# Antibody variants against a Haloprofundus DUF7344 protein

Our target is a DUF7344 domain-containing protein from Haloprofundus: MSSVRTPLDAENEPTLTELFDALADERRRRILDAVERADPRLPVALLANALAPDDADEDDVRTLRVSLVHSHLPRLDDAGLLSYDRDDRVVSSTPTTTRALSVVDAGREVPR

We start from this antibody Fv, numbered sequentially along each chain: VH: QVQLVQSGAEVKKPGSSVKVSCKASGGLNRRYGINWVRQAPGQGLEWMGGIVDGLDYENYAQKFQGRVTITADKSTSTAYMELSSLRSEDTAVYYCARHKIRKFGIRREFDVWGQGTTVTVSS VL: QSVLTQPPSASGTPGQRVTISCSGSSSNIGIKSVNWYQQLPGTAPKLLIYDNNKRPSGVPDRFSGSKSGTSASLAISGLQSEDEADYYCAAWDSSSMTLVFGGGIKLTVL

Co-folded model of the target and the binder:
């Protein structure tokens, strides 16, 4: 297939290597999917609530929120896969979010 | 059926603070947000902020940032709104209202309202 | 000045259809659901329409909502005297992270 697209050529778009490094963790893939479905400027507290199991207690949700703030969201933001505003503690999808999810889904279907 | 019951009317001097309570008969949890909306005499509705108990999430309208504090006490199923540095233009009816937390969106459809608390600020 | 713009008043006669407007922007009505509240004199507001066009249980089907672009409308068909009230549109504004209300429309039934 000759049409393998090069990495997105905007200044802030990830390379394929950066994309796969950022999304190696299944949790980050799940986060990206949730953010892609969310309204813009979603508060991180609400993202944590949405990602938590329905039976999670408050400590579980708080632990998830901490991991989002200190690990996952900074890494996804650095890779250009979403927009994370640390000061306002909100997250938004970008046009790259949808394209990245499509690339990851195609990669899962590659036979070995 | 969930009800929100608010504390009684208050008369305050300028420069003081007021704390209004809102007891939720169904309790407080991370599935619902409690919000505060005020209405000055003859005026429209104005959102002040809200809280989601169990998420450590408070959200304030910029106009009130620094003057309003919204809290919740799960053990008493009660939310509170405290407004400081009161002025005569803070004379209003203060409502609490509940919305269900949407999983992937921010929605504020207030399906349950308290009866309102009149706060009068006069010298 | 309200972020959402509503005319200050409207009127109609019993049986008439009345349409109440609400104008916003791309950061609120353009990307967020619109809710409508009815406020009878001396009472708390009541949710009348949510999610643009849905009615809570107990709201008659003569109330309907719609949204197009950055504007929303509330229609009341078969106008009745008890419909005399103030009506507010509301939507979340993503840019300011606030819930914004229209200034309210006083509906008079003649």
């Amino acid at each position: 297939m000759s049409s393998v697209r090069t990495p997105l050529d905007a200044e802030n778009e990830p390379t394929l290597t950066e994309l796969f490094d950022a999304l190696a963790d299944e949790r980050r893939r799940r986060i990206l999917d949730a953010v892609e479905r969310a309204d813009p400027r979603l508060p991180v507290a609400l993202l944590a609530n949405a990602l938590a199991p329905d039976d999670a207690d408050e400590d579980d949700v708080r632990t998830l929120r901490v991991s989002l703030v200190h690990s996952h969201l900074p890494r996804l933001d650095d890779a250009g896969l979403l927009s994370y505003d640390r000061d306002d503690r909100v997250v938004s999808s970008t046009p790259t979010t949808t394209r990245a999810l499509s690339v990851v889904d195609a990669g899962r279907e590659v036979p070995r | 059926q969930v009800q929100l019951v608010q504390s009684g009317a208050e008369v305050k001097k300028p420069g003081s603070s007021v704390k209004v309570s809102c007891k939720a008969s169904g309790g407080l949890n991370r599935r619902y947000g409690i919000n505060w909306v005020r209405q000055a005499p003859g005026q429209g509705l104005e959102w002040m902020g809200g809280i989601v108990d169990g998420l450590d999430y408070e959200n304030y309208a910029q106009k009130f940032q620094g003057r309003v504090t919204i809290t919740a006490d799960k053990s008493t199923s009660t939310a509170y709104m405290e407004l400081s540095s009161l002025r005569s233009e803070d004379t209003a009816v203060y409502y609490c209202a509940r919305h269900k937390i949407r999983k992937f969106g921010i929605r504020r459809e207030f399906d349950v309202w308290g009866q309102g608390t009149t706060v009068t600020v006069s010298s | 000045q309200s972020v959402l713009t509503q005319p200050p008043s409207a009127s109609g006669t019993p049986g008439q259809r009345v349409t109440i407007s609400c104008s916003g922007s791309s950061s609120n009505i353009g990307i967020k659901s619109v809710n409508w509240y009815q406020q009878l004199p001396g009472t708390a507001p009541k949710l009348l329409i949510y999610d643009n066009n849905k009615r809570p249980s107990g709201v008659p089907d003569r109330f309907s909502g719609s949204k197009s672009g950055t504007s929303a409308s509330l229609a009341i068909s078969g106008l009745q005297s008890e419909d005399e009230a103030d009506y507010y549109c509301a939507a979340w504004d993503s840019s300011s992270m606030t819930l914004v209300f229209g200034g309210g429309i006083k509906l008079t039934v003649l």

Every structure and binding effect here comes from computation, not from measurement.

## 1. VH leucine 55 to tyrosine

We begin in CDR-H2 with leucine 55 to tyrosine, and predicted binding is greatly reduced against the starting Fv, our reference. Leucine rests against target Asn49, while its backbone hydrogen-bonds to target Arg65. With tyrosine, the antibody cannot be placed reliably, so we can only infer that the ring fits poorly.

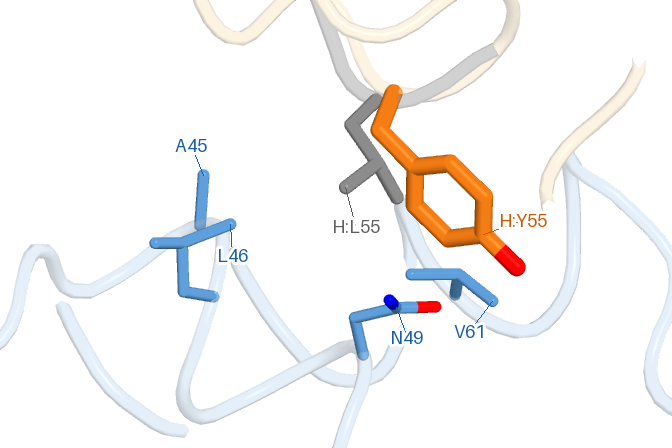
VH leucine 55 (gray) to tyrosine (orange), overlaid on the reference pose, with target Ala45, Leu46, Asn49 and Val61 in blue. In every panel, a dashed line is a polar contact in that particular model; the text counts only contacts that most of the models share.

## 2. VH aspartate 56 to proline

Next door, aspartate 56 to proline is predicted to be harmful. Aspartate forms a salt bridge with target Arg62 and, through its backbone, a hydrogen bond to target Arg65. The new binding geometry is uncertain, but proline removes the charge and restricts the backbone, and either could matter.

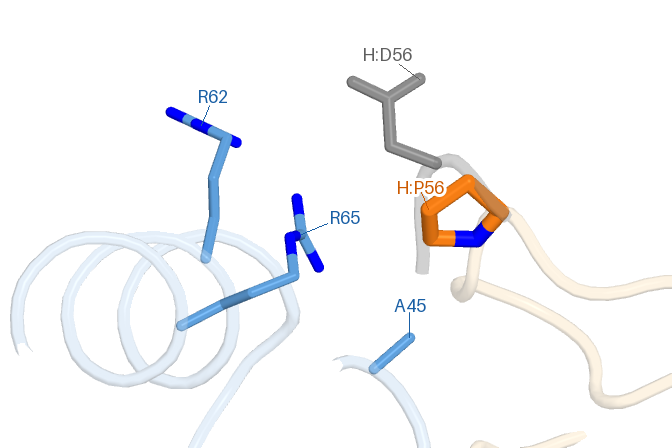
VH aspartate 56 to proline, with target Ala45, Arg62 and Arg65.

## 3. VH arginine 107 to lysine

In CDR-H3, arginine 107 to lysine leaves predicted binding essentially unchanged. The salt bridge to target Asp39 goes and lysine finds no lasting partner, while VH Arg30 gains a backbone hydrogen bond to target Asn49. This particular bridge seems dispensable. We keep the reference.

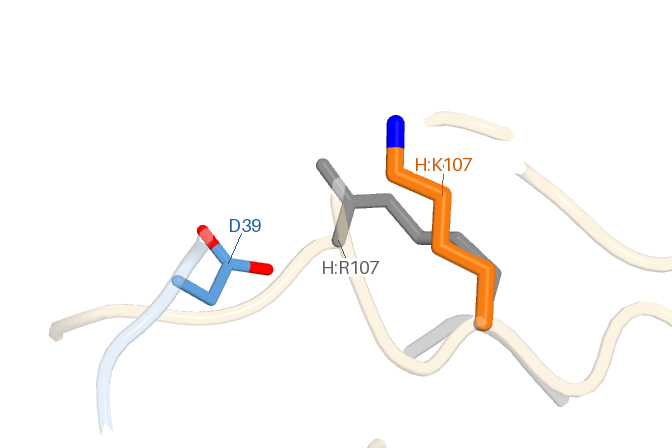
VH arginine 107 to lysine, with target Asp39.

## 4. VH leucine 55 to valine

Now take leucine 55 to valine: the modelled interaction gets much weaker. No dependable pose emerges. Valine is still hydrophobic, but it is shorter and branches closer to the backbone, so it may not reproduce leucine's fit against target Asn49.

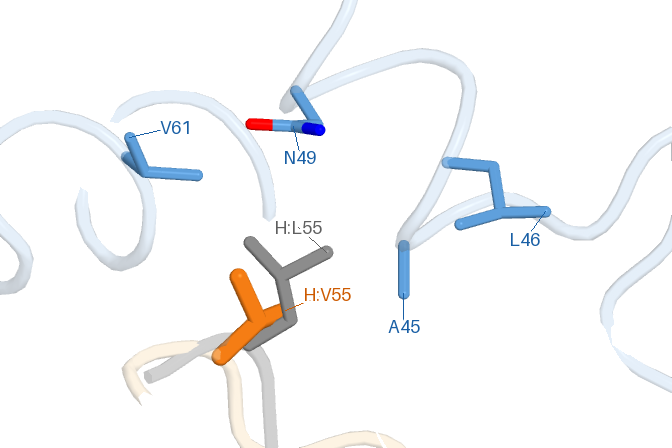
VH leucine 55 to valine, overlaid on the reference pose, with target Ala45, Leu46, Asn49 and Val61.

## 5. VH phenylalanine 104 to isoleucine

Phenylalanine 104 to isoleucine, in CDR-H3, is predicted to be severely damaging. Phenylalanine lies against target Ala34, Arg37 and Ala50, and shares a main-chain hydrogen bond with target Asp39. We have no trustworthy structure for this design, but a smaller, branched side chain plausibly cannot span the helical surface that the ring covers.

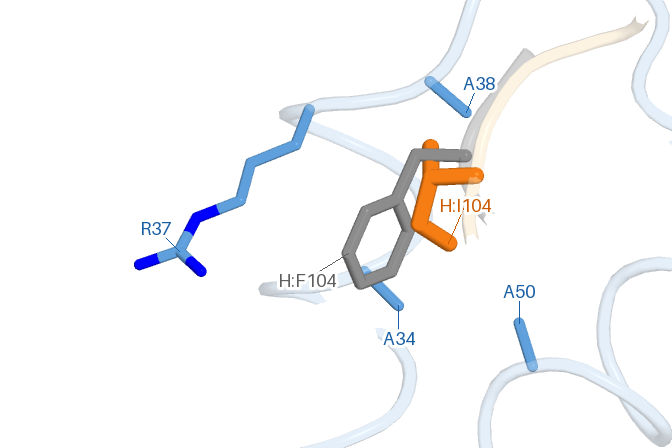
VH phenylalanine 104 to isoleucine, with target Ala34, Arg37, Ala38 and Ala50.

## 6. VH leucine 55 to phenylalanine

With leucine 55 to phenylalanine, predicted binding is sharply reduced. Where leucine met target Asn49 and Arg65, we again have no reliable arrangement. Phenylalanine lacks tyrosine's hydroxyl, so that group alone is unlikely to explain the first design. Shape is the likelier problem.

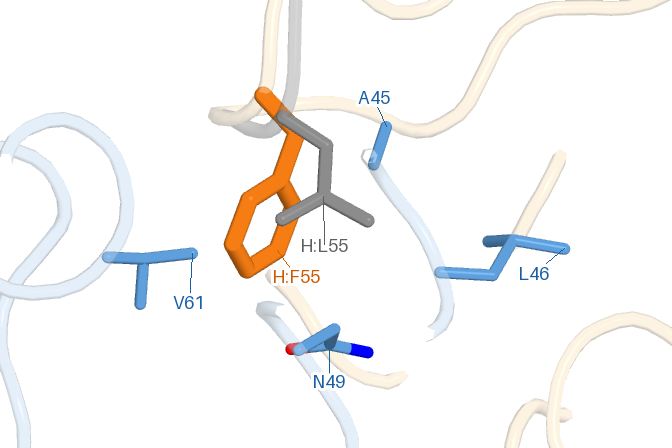
VH leucine 55 to phenylalanine, overlaid on the reference pose, with target Ala45, Leu46, Asn49 and Val61.

## 7. VH glycine 105 to arginine

Back in CDR-H3, glycine 105 to arginine is predicted to be helpful. Glycine only grazes target Asp39, whereas arginine hydrogen-bonds to the backbone of target Arg37. The neighbours gain packing too: VH Phe104 against target Ala38, and VH Ile106 against target Asp39. Replacing a flexible glycine may help settle the loop. This design becomes the reference.

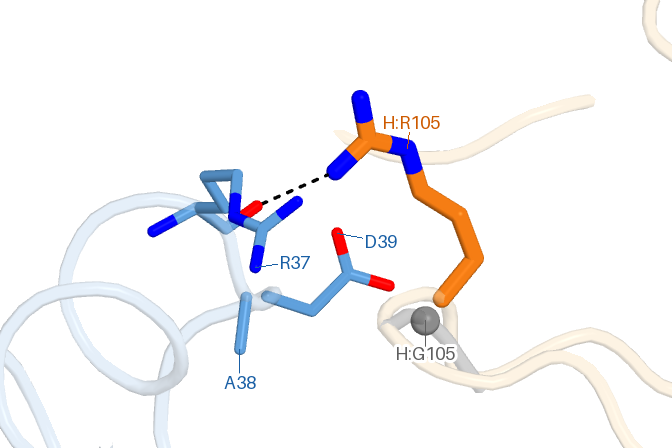
VH glycine 105 to arginine, with target Arg37, Ala38 and Asp39.

## 8. VH isoleucine 106 to asparagine

One residue along, we change isoleucine 106 to asparagine, and the modelled interaction gets weaker. Isoleucine nestles against target Asp39, Leu42 and Pro43, with a backbone hydrogen bond to that aspartate. Asparagine only skims target Asp39, Arg41, Pro43 and Leu46. A polar amide seems ill suited to the nonpolar part of this surface.

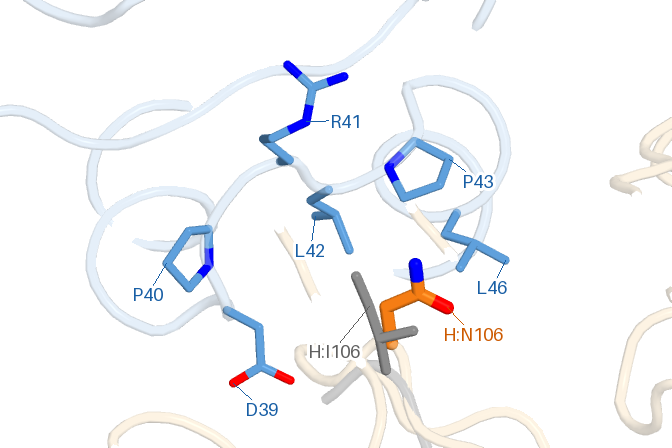
VH isoleucine 106 to asparagine, with target Asp39 through Pro43 and Leu46.

## 9. VH asparagine 29 to phenylalanine

Over in CDR-H1, asparagine 29 to phenylalanine is predicted to be harmful. Neither residue touches the target consistently, so the contacts do not explain this result.

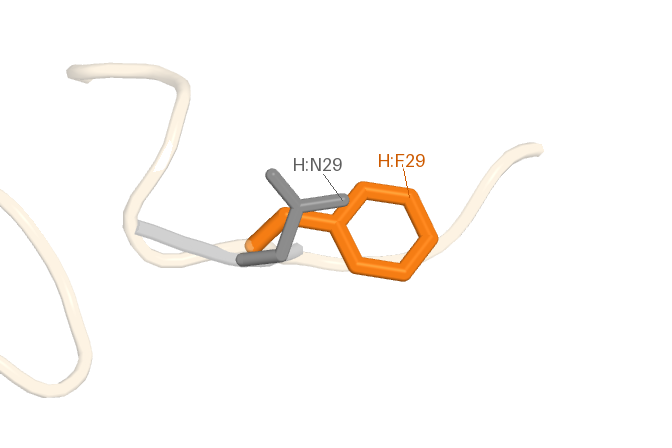
VH asparagine 29 to phenylalanine, with no target residue near enough to show.

## 10. VH arginine 105 to threonine

Arginine 105 to threonine is predicted to be tolerated, about level with the reference. Threonine trades the hydrogen bond to target Arg37 for packing against target Asp39. Meanwhile, VH Ile106 loses its packing on that aspartate, and VL Met97 its packing on target Arg41. So the advantage over glycine may come from having a side chain here, more than from arginine's charge. The reference keeps arginine.

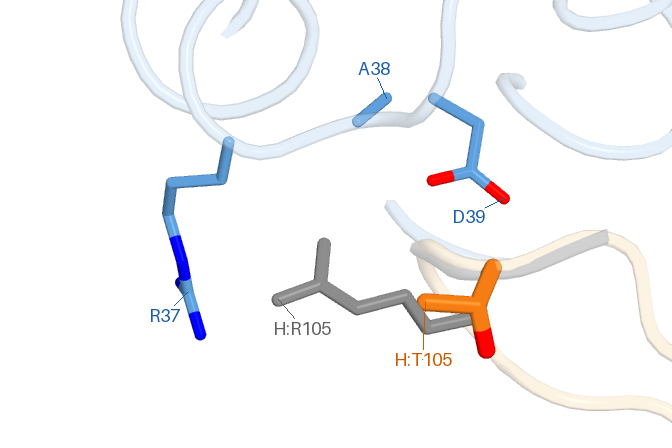
VH arginine 105 to threonine, with target Arg37, Ala38 and Asp39.

## 11. VH tyrosine 57 to isoleucine

When we change tyrosine 57 to isoleucine in CDR-H2, predicted binding is greatly reduced. Tyrosine covers target Pro43, Ala45 and Leu46, a nonpolar patch where a strand leads into a helix. The isoleucine design has no convincing pose. Perhaps this patch needs the broad face of a ring.

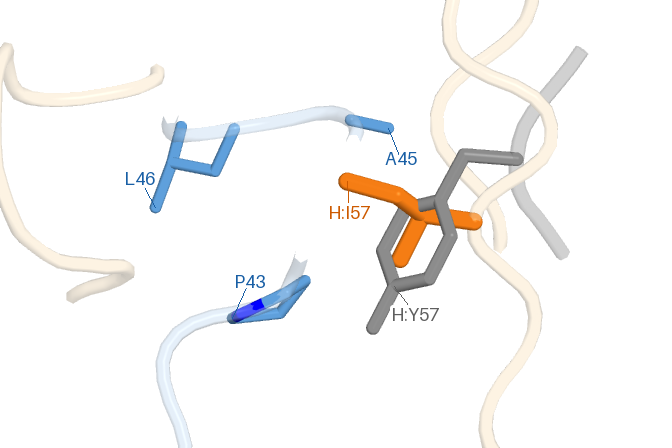
VH tyrosine 57 to isoleucine, with target Pro43, Ala45 and Leu46.

## 12. VH leucine 55 to asparagine

Leucine 55 to asparagine is predicted to be highly damaging. The complex is too uncertain to tell us what becomes of the contacts with target Asn49 and Arg65. Asparagine resembles leucine in outline but is polar. Taken with valine and the aromatics, it suggests that this position needs both leucine's shape and its hydrophobicity.

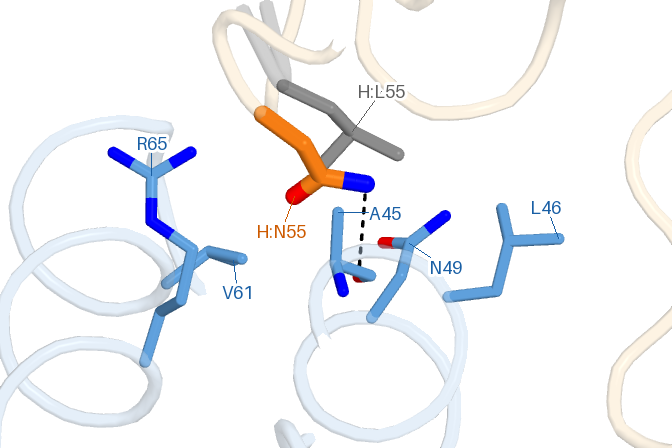
VH leucine 55 to asparagine, with target Ala45, Leu46, Asn49, Val61 and Arg65.

## 13. VH aspartate 53 to alanine

Staying in CDR-H2, we change aspartate 53 to alanine, and the modelled interaction gets stronger. Aspartate puts its negative charge near that of target Glu58. Alanine makes no persistent contact, so the benefit probably comes from relieving repulsion. VH Arg30 also picks up a backbone hydrogen bond to target Asn49. We carry this design forward as the reference.

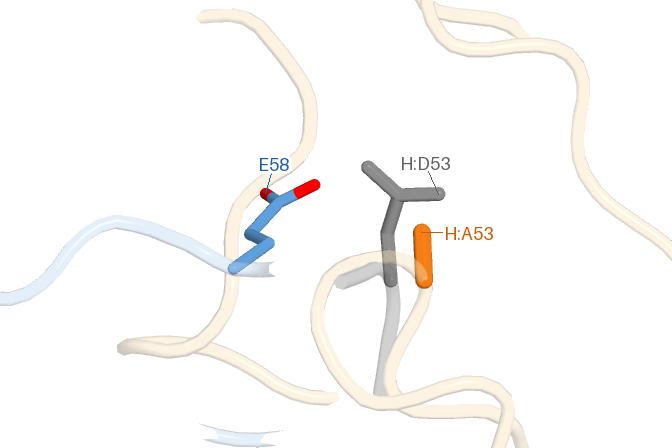
VH aspartate 53 to alanine, with target Glu58.

## 14. VH isoleucine 106 to arginine

Isoleucine 106 to arginine makes the modelled interaction far weaker. Of isoleucine's contacts, only the one with target Pro43 survives. The losses also spread: VH Phe104 gives up its main-chain hydrogen bond with target Asp39, VH Arg105 its packing there, and VL Ser94 its backbone hydrogen bond to target Arg41. As with asparagine, a polar side chain appears to unsettle a hydrophobic site.

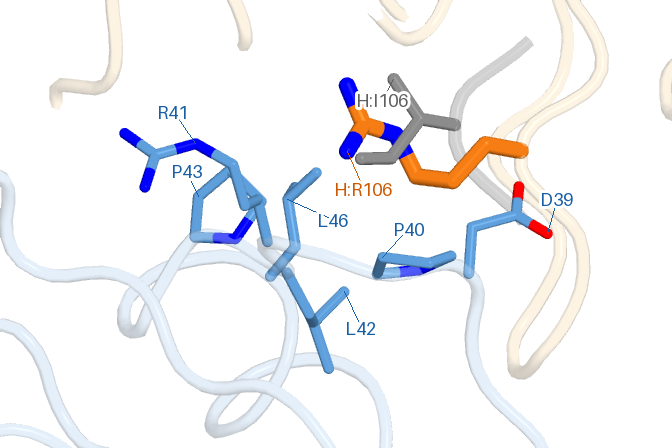
VH isoleucine 106 to arginine, with target Asp39 through Pro43 and Leu46.

## 15. VL lysine 32 to leucine

In CDR-L1, lysine 32 to leucine is predicted to be advantageous. Lysine both leans on target Asp39 and forms a salt bridge with it. Leucine keeps only the packing, while VL Ser94 gains packing against target Arg41. Burying a charge means stripping away water, and this bridge may not repay that cost. This design becomes the reference.

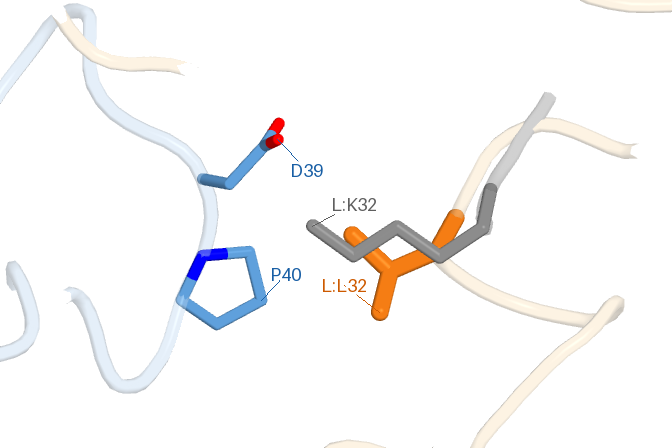
VL lysine 32 to leucine, with target Asp39 and Pro40.

## What this target wants

Our best design carries three mutations: VH glycine 105 to arginine, VH aspartate 53 to alanine and VL lysine 32 to leucine. Its predicted binding is greatly improved over the start, and its interface is modelled with confidence.

Here is its sequence: VH: QVQLVQSGAEVKKPGSSVKVSCKASGGLNRRYGINWVRQAPGQGLEWMGGIVAGLDYENYAQKFQGRVTITADKSTSTAYMELSSLRSEDTAVYYCARHKIRKFRIRREFDVWGQGTTVTVSS VL: QSVLTQPPSASGTPGQRVTISCSGSSSNIGILSVNWYQQLPGTAPKLLIYDNNKRPSGVPDRFSGSKSGTSASLAISGLQSEDEADYYCAAWDSSSMTLVFGGGIKLTVL

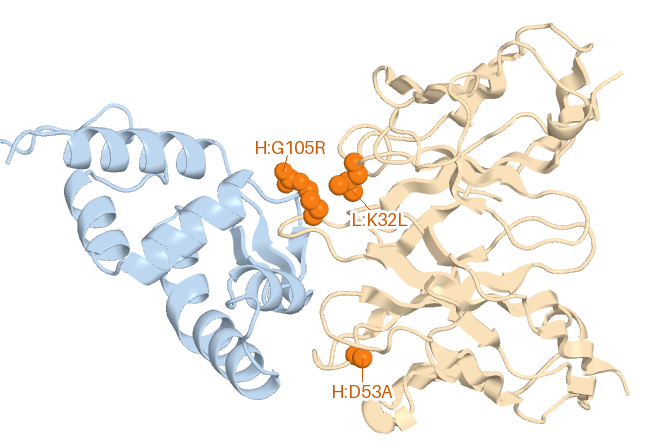
The whole final complex, with the target pale blue, the antibody pale orange and side chains that differ from the start as orange spheres.

The predictions favor a core of closely fitted hydrophobic and aromatic side chains. In CDR-H2, that means VH Leu55 against target Asn49, and VH Tyr57 over target Pro43, Ala45 and Leu46. In CDR-H3, it means VH Phe104 against target Ala34 and Ala50, and VH Ile106 against target Leu42 and Pro43, with both backbones hydrogen-bonded to target Asp39.

Around that core, they favor arginine or threonine over glycine at VH 105, neutral alanine at VH 53, and leucine over lysine at VL 32. VH Arg30 and Arg31 hydrogen-bond to the target loop around Asp54, and VH Lys74 pairs with target Glu58, although no mutation tests their importance.

The predictions argue against reshaping VH Leu55, swapping either aromatic ring for isoleucine, and putting polar residues at VH 55 or 106. They also disfavor proline at VH 56, phenylalanine at VH 29, and a negative charge facing target Glu58.